A minibinder against a Myxococcales histidine kinase

The starting design is a 65-residue helical minibinder that lies across a largely helical surface of its target, a histidine kinase from a Myxococcales bacterium. All structures and outcomes described here are computed predictions, and none comes from an assay.

Target sequence: MIELAVIVAAVGYGAYRLVRAQAEARRYLEEGQGEAPLELDHLTPPLKRLALETRTLRISLESPIRALRELGRADIARTQEDIDAVDHALMEATRAVGEWLREVDALAEIDRQRLEDVGGSPEPVRAALIAEHGAFERGRFRVEGRPNLDVRLGQVASELARIEAALQVRSRIYR

Starting design: MSERRYRLVKILIAPFSRDPKRLRRYLESPIIYKVVKAQLRTFGFSDEEIEEMIEEALRRLEEEA

The binder's first helix sets I11 against target T56, I59 and S60, and P15 and F16 near target H88 and A89. Its second helix meets target E81 and A85, and its third runs along the target from E62 to E70. Each mutant changes one binder residue in the current lead, the best design so far, which at first is the starting design.

The R4F mutation replaces a first-helix arginine that rests against target Y28. With this change, predicted affinity falls sharply. The model cannot place the mutant reliably, so the cause is uncertain, but a bulky, rigid ring may be hard to accommodate here.

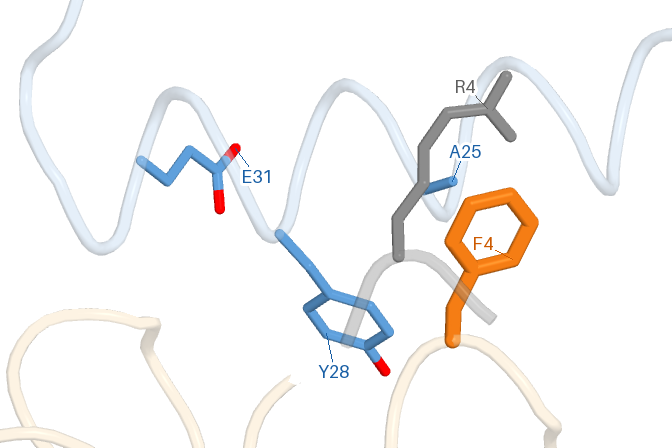
R4F beside target A25, Y28 and E31, with the old side chain gray, the new one orange and target residues blue. Here and below, any dashes link polar atoms that lie close in one sampled model; the description keeps to bonds found in a majority of the models.

R5D reverses the charge of the neighboring arginine, which forms a salt bridge with target E31. In this mutant, the predicted interaction is essentially preserved. The aspartate finds no lasting partner, which suggests that the bridge contributes little. The lead keeps R5.

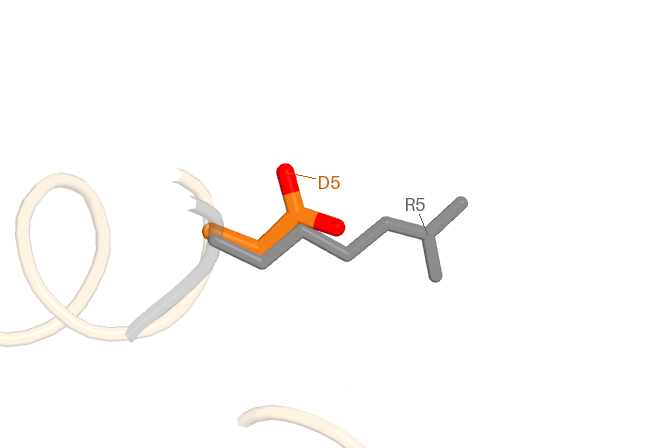
R5D, with the old binder overlaid on the new pose and no target residue close enough to draw.

I31Y alters the third helix, where isoleucine nestles among target E70, I76, R78 and D82. Set against the current lead, the mutant is predicted to be a far weaker binder. No dependable pose emerges; tyrosine is plausibly too large for the niche.

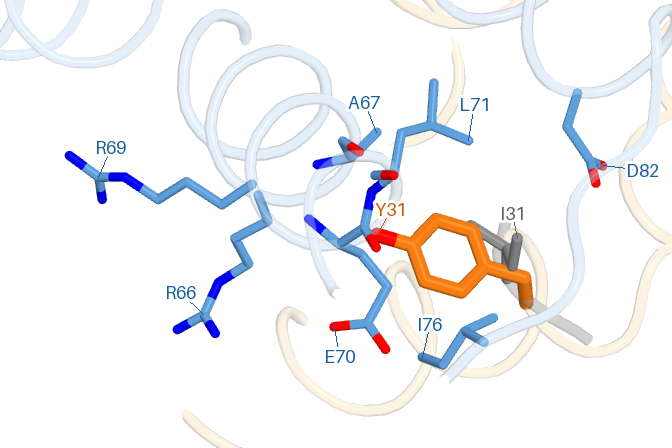
I31Y overlaid on the lead's pose, among target E70, L71, I76 and D82.

S17N enlarges a loop serine that only grazes target H88. Affinity will probably drop steeply. The mutant has no well-defined placement, and so slight an original contact does not explain the loss. The serine may matter for the loop's shape.

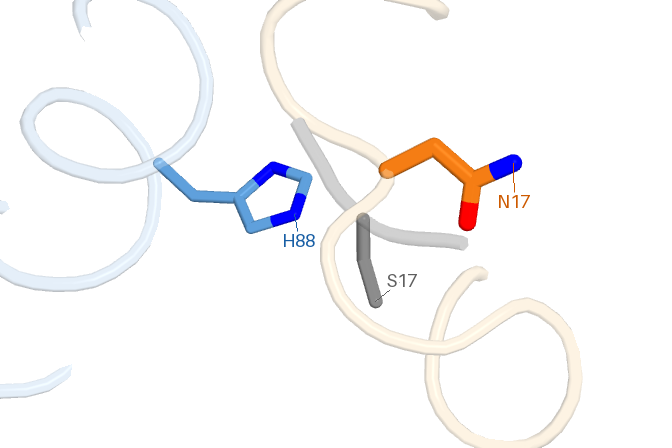
S17N overlaid on the lead's pose, near target H88.

R5Q puts a neutral amide in place of the arginine paired with target E31. The computed interaction stays about the same. Glutamine merely brushes target Y28, and, as with aspartate, the salt bridge appears dispensable. The lead is unchanged.

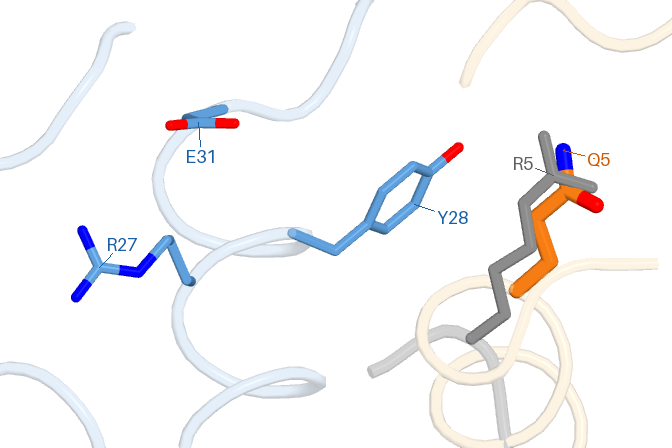
R5Q with target R27, Y28 and E31.

R4A trims the arginine lying against target Y28 to a methyl group. The mutant is a stronger predicted binder and becomes the current lead. Alanine meets target L29 and E30, binder L8 reaches target L29, and binder R41 gains a backbone hydrogen bond with target Q22. Binder F43 leaves target Q33, and binder R5 nears the like-charged target R26. Removing bulk probably lets this part of the target settle differently against the binder.

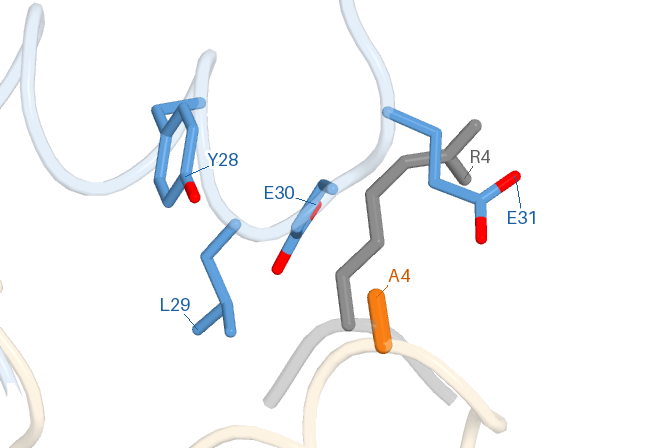
R4A with target Y28, L29, E30 and E31.

A4I places a branched side chain where alanine touches target L29 and E30. Affinity is expected to decrease. Isoleucine contacts target A25, R26 and L29, but the binder moves, parting its L8 from target L29 and its I11 from target I59. Taken with arginine and phenylalanine, this suggests that position 4 has little room.

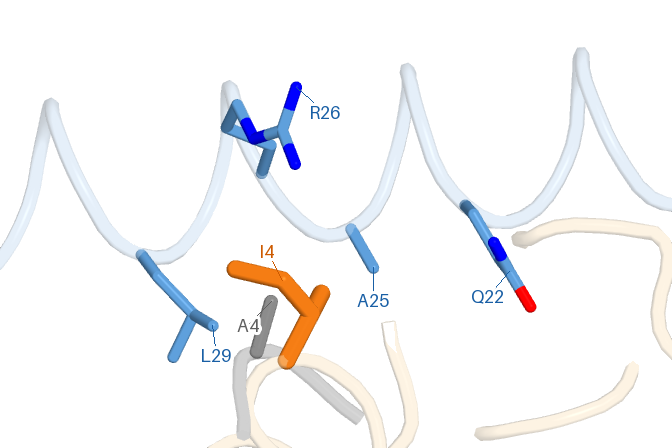
A4I with target Q22, A25, R26 and L29, the old binder overlaid on the new pose.

F43N exchanges a third-helix phenylalanine, now against target A25, for a small polar residue. The modelled interaction holds roughly steady. Asparagine skims target Q33 and G34, while binder L8, R41 and F45 lose contacts with target L29, Q22 and R26, respectively. Neither these contacts nor the plain ring seems essential, and the lead retains F43.

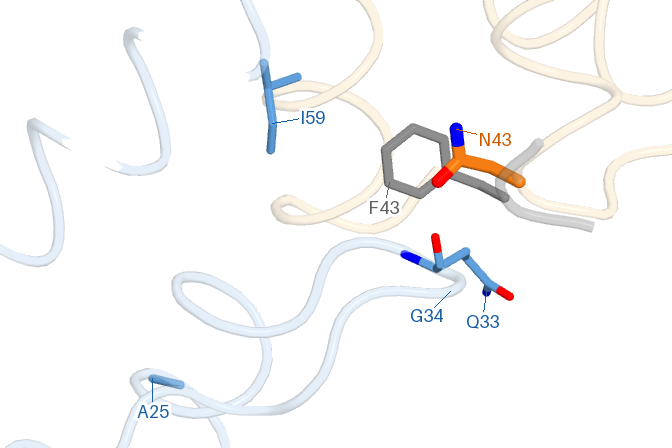
F43N with target A25, Q33, G34 and I59.

R25K changes the second-helix arginine that forms a salt bridge with target E81. The mutant is predicted to bind more weakly than the current lead. Lysine still touches target E81 but loses the bridge, and a new contact between binder I32 and target A85 does not compensate. Arginine's reach and broad guanidinium group probably matter beyond its charge.

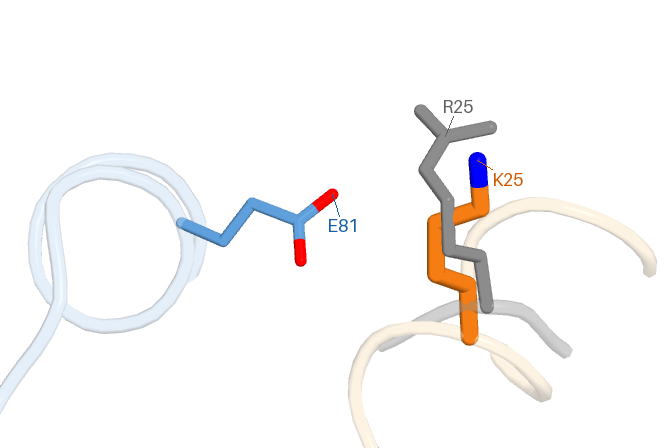
R25K with target E81.

F43Y adds a hydroxyl to the ring that lies against target A25. Affinity will probably increase, and the mutation joins R4A in the current lead. Tyrosine makes only light contact with target I59 and E62, too little to explain the gain clearly. A polar tip on a long side chain may suit the neighborhood of that glutamate.

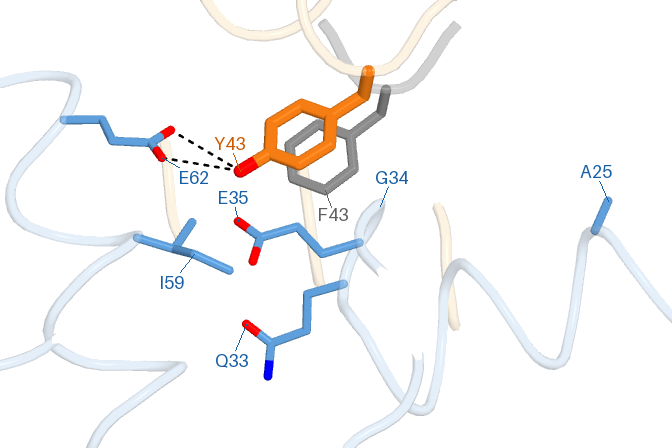
F43Y with target A25, Q33, I59 and E62.

A38I enlarges a third-helix alanine that touches target R66. In this mutant, the predicted interaction is maintained. Isoleucine meets the same arginine, while binder A4 loses target L29 and binder Q39 stops leaning on target R66. The extra bulk seems tolerated without benefit, and the lead keeps alanine.

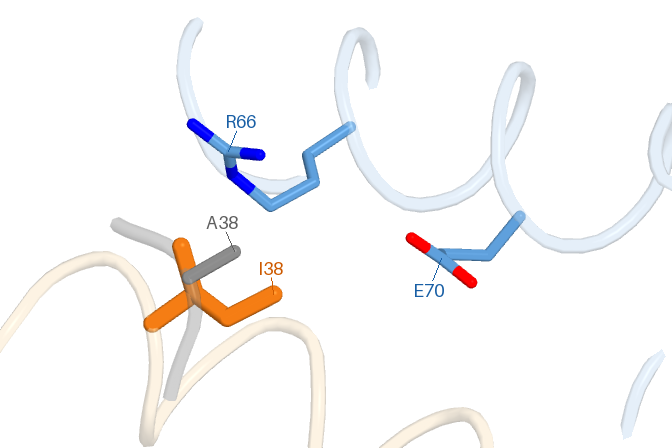
A38I with target R66 and E70.

Y43V shortens the tyrosine that lightly meets target I59 and E62. The mutant is a much weaker predicted binder. Valine contacts target Y28 instead, binder A4 and F45 both lose target L29, and binder A38 loses target R66. Since asparagine is tolerated here, small size alone is an unlikely cause; valine's branching near the backbone may disturb the end of the helix.

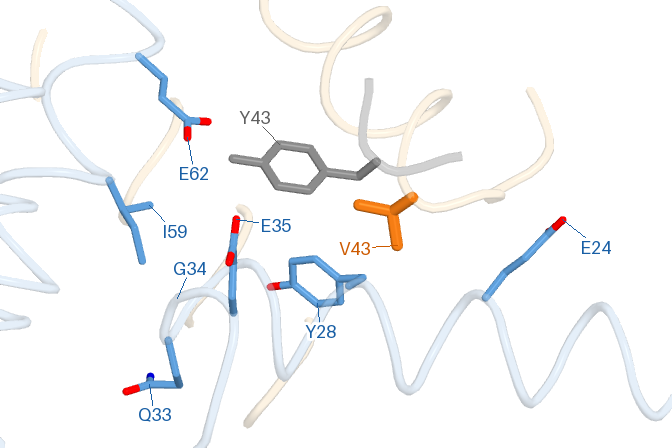
Y43V with target Y28, Q33, I59 and E62.

I11H introduces a polar ring where first-helix isoleucine covers target T56, I59 and S60. Expected affinity declines markedly. Histidine retains only target T56, suggesting that this patch needs an aliphatic side chain able to reach the nonpolar target I59.

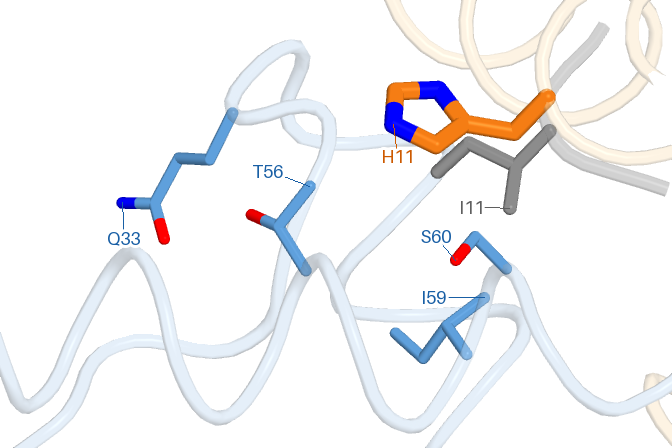
I11H with target T56, I59 and S60.

V35Y replaces a third-helix valine seated among target S63, R66, A67 and E70. The computed interaction is greatly weakened. The model finds no convincing arrangement for the pair, probably because tyrosine cannot fit where the helices approach so closely.

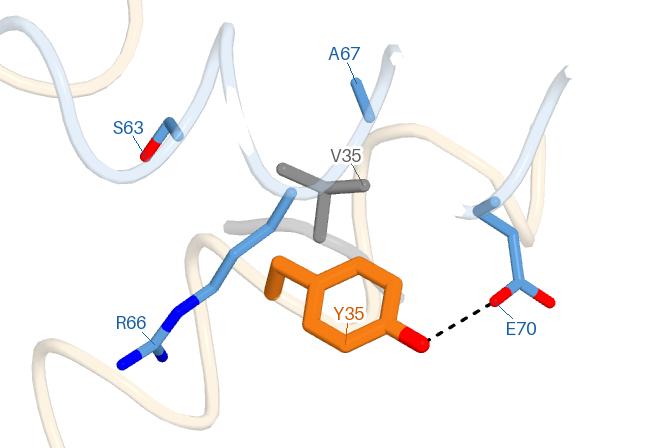
V35Y with target S63, R66, A67 and E70.

L8V shortens a first-helix leucine at the fringe of target L29 and I59. Relative to the current lead, the mutant is predicted to be a weaker binder. Valine touches target L29, but binder A4 loses that contact, and new hydrogen bonds from binder Q39 to target E62 and R66 do not offset the change. Leucine's greater reach and helix preference may both help.

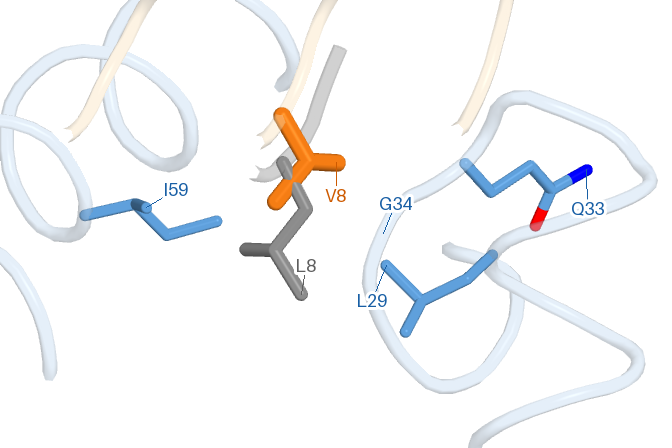
L8V with target L29, Q33 and I59.

R7Y replaces a first-helix arginine in glancing contact with target Q33 and T56. Affinity will probably decrease. Tyrosine holds no consistent partner, and the binder repositions, separating its A4 and F45 from target L29. The loss may reflect this rearrangement more than any contact of the arginine itself.

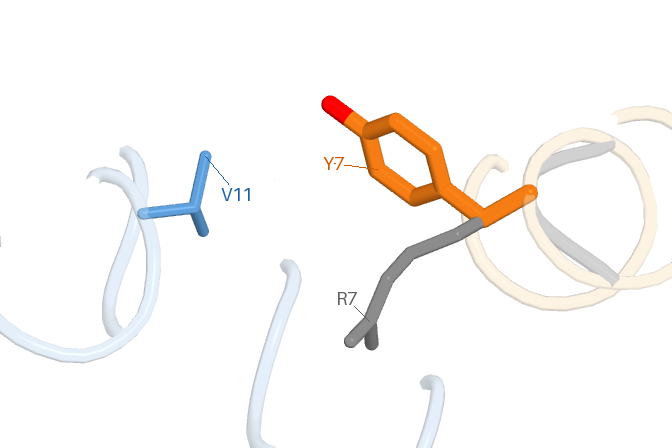
R7Y with target V11, the old binder overlaid on the new pose.

I31D puts a carboxylate in place of the isoleucine now enclosed by target L71, I76, R78 and D82. The predicted interaction is severely weakened. No trustworthy pose results, but a charge would be poorly suited to the nonpolar target L71 and I76, and could be repelled by target D82.

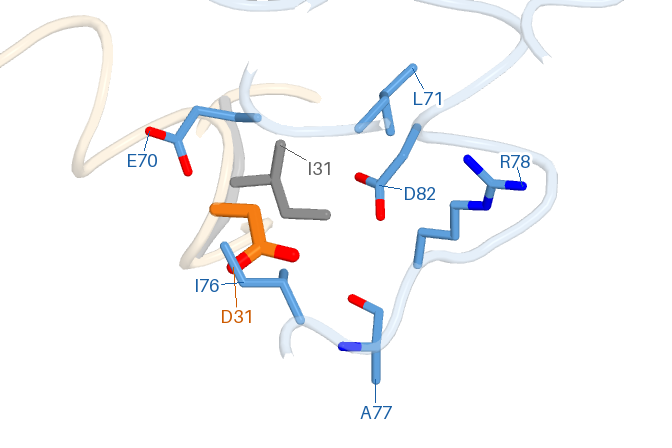
I31D overlaid on the lead's pose, among target L71, I76, R78 and D82.

I31P substitutes proline for the same isoleucine, amid target L71, I76, R78 and D82. This mutant is modelled as a far weaker binder than the current lead. Proline keeps only target D82, and binder A38 loses target R66. Together, the mutants at this position suggest that the niche needs both isoleucine's shape and its hydrophobicity.

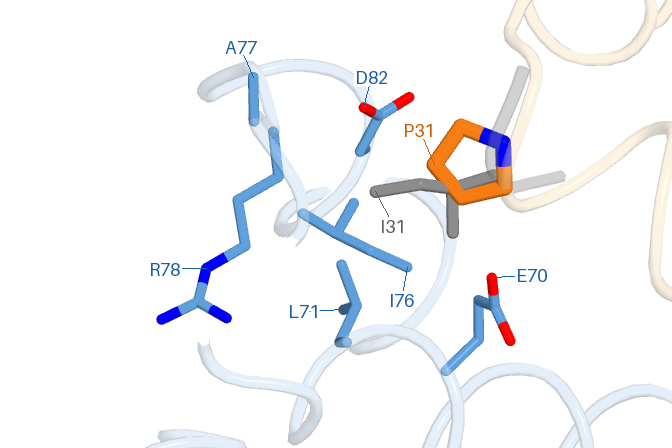
I31P with target L71, I76, R78 and D82.

Q39N removes a methylene from a third-helix glutamine that lies against target E62 and R66 and hydrogen-bonds to the backbone of the former. Affinity is expected to increase, and the mutant becomes the current lead. Asparagine keeps both neighbors but hydrogen-bonds to target R66, while binder L12 gains contact with target E62. The shorter amide probably allows a closer fit.

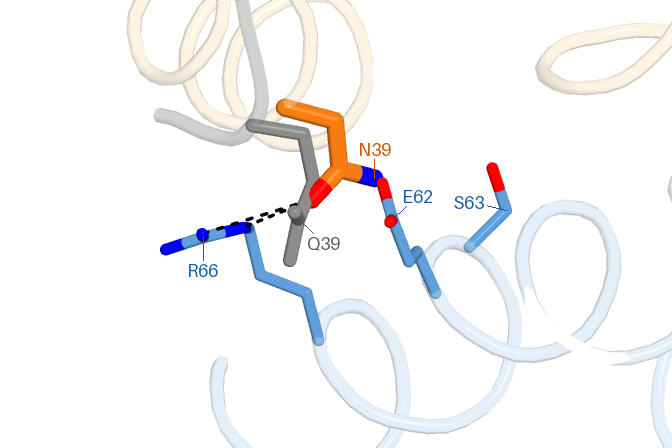
Q39N with target E62, S63 and R66.

The best design overall carries R4A, F43Y and Q39N, and is predicted to bind far more strongly than the starting design. In its confidently modelled interface, binder A4 lies against target G32 and G34, and binder Y43 touches target L29 and hydrogen-bonds to target E62.

Final design: MSEARYRLVKILIAPFSRDPKRLRRYLESPIIYKVVKANLRTYGFSDEEIEEMIEEALRRLEEEA

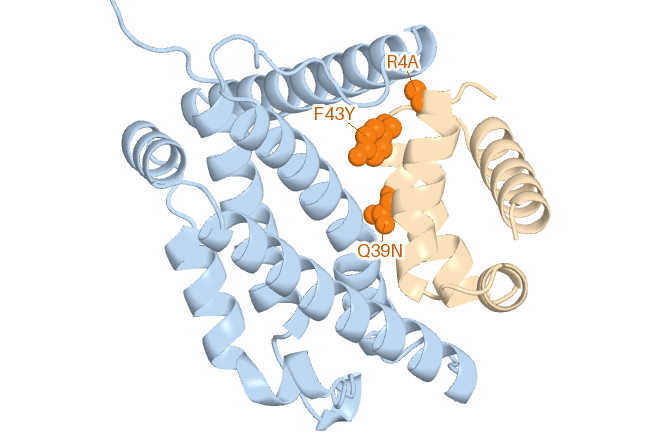
The whole final complex, with the target pale blue, the binder pale orange and the side chains that differ from the start as orange spheres.

For this target, the predictions favor closely fitted aliphatic side chains at the core of the interface: binder I11 over target T56, I59 and S60, binder I31 against target I76 and R78, and binder V35 between target S63 and E70. Binder P15 and F16 anchor the model near target H88 and A89, although neither is varied here. Around this core, the favored binder residues are alanine at position 4, leucine at 8 beside target L29, arginine at 25 for target E81, asparagine at 39 for target R66, and tyrosine at 43 for target E62. Binder S17 and R7 are best retained despite their slight contacts, whereas positions 5 and 38 tolerate the changes tried.

The predictions disfavor bulk at binder position 4, tyrosine at 31 or 35, aspartate or proline at 31, histidine at 11, lysine at 25, and valine at 8 or 43. Overall, they reward side chains of the right size and reach more consistently than they reward added contacts.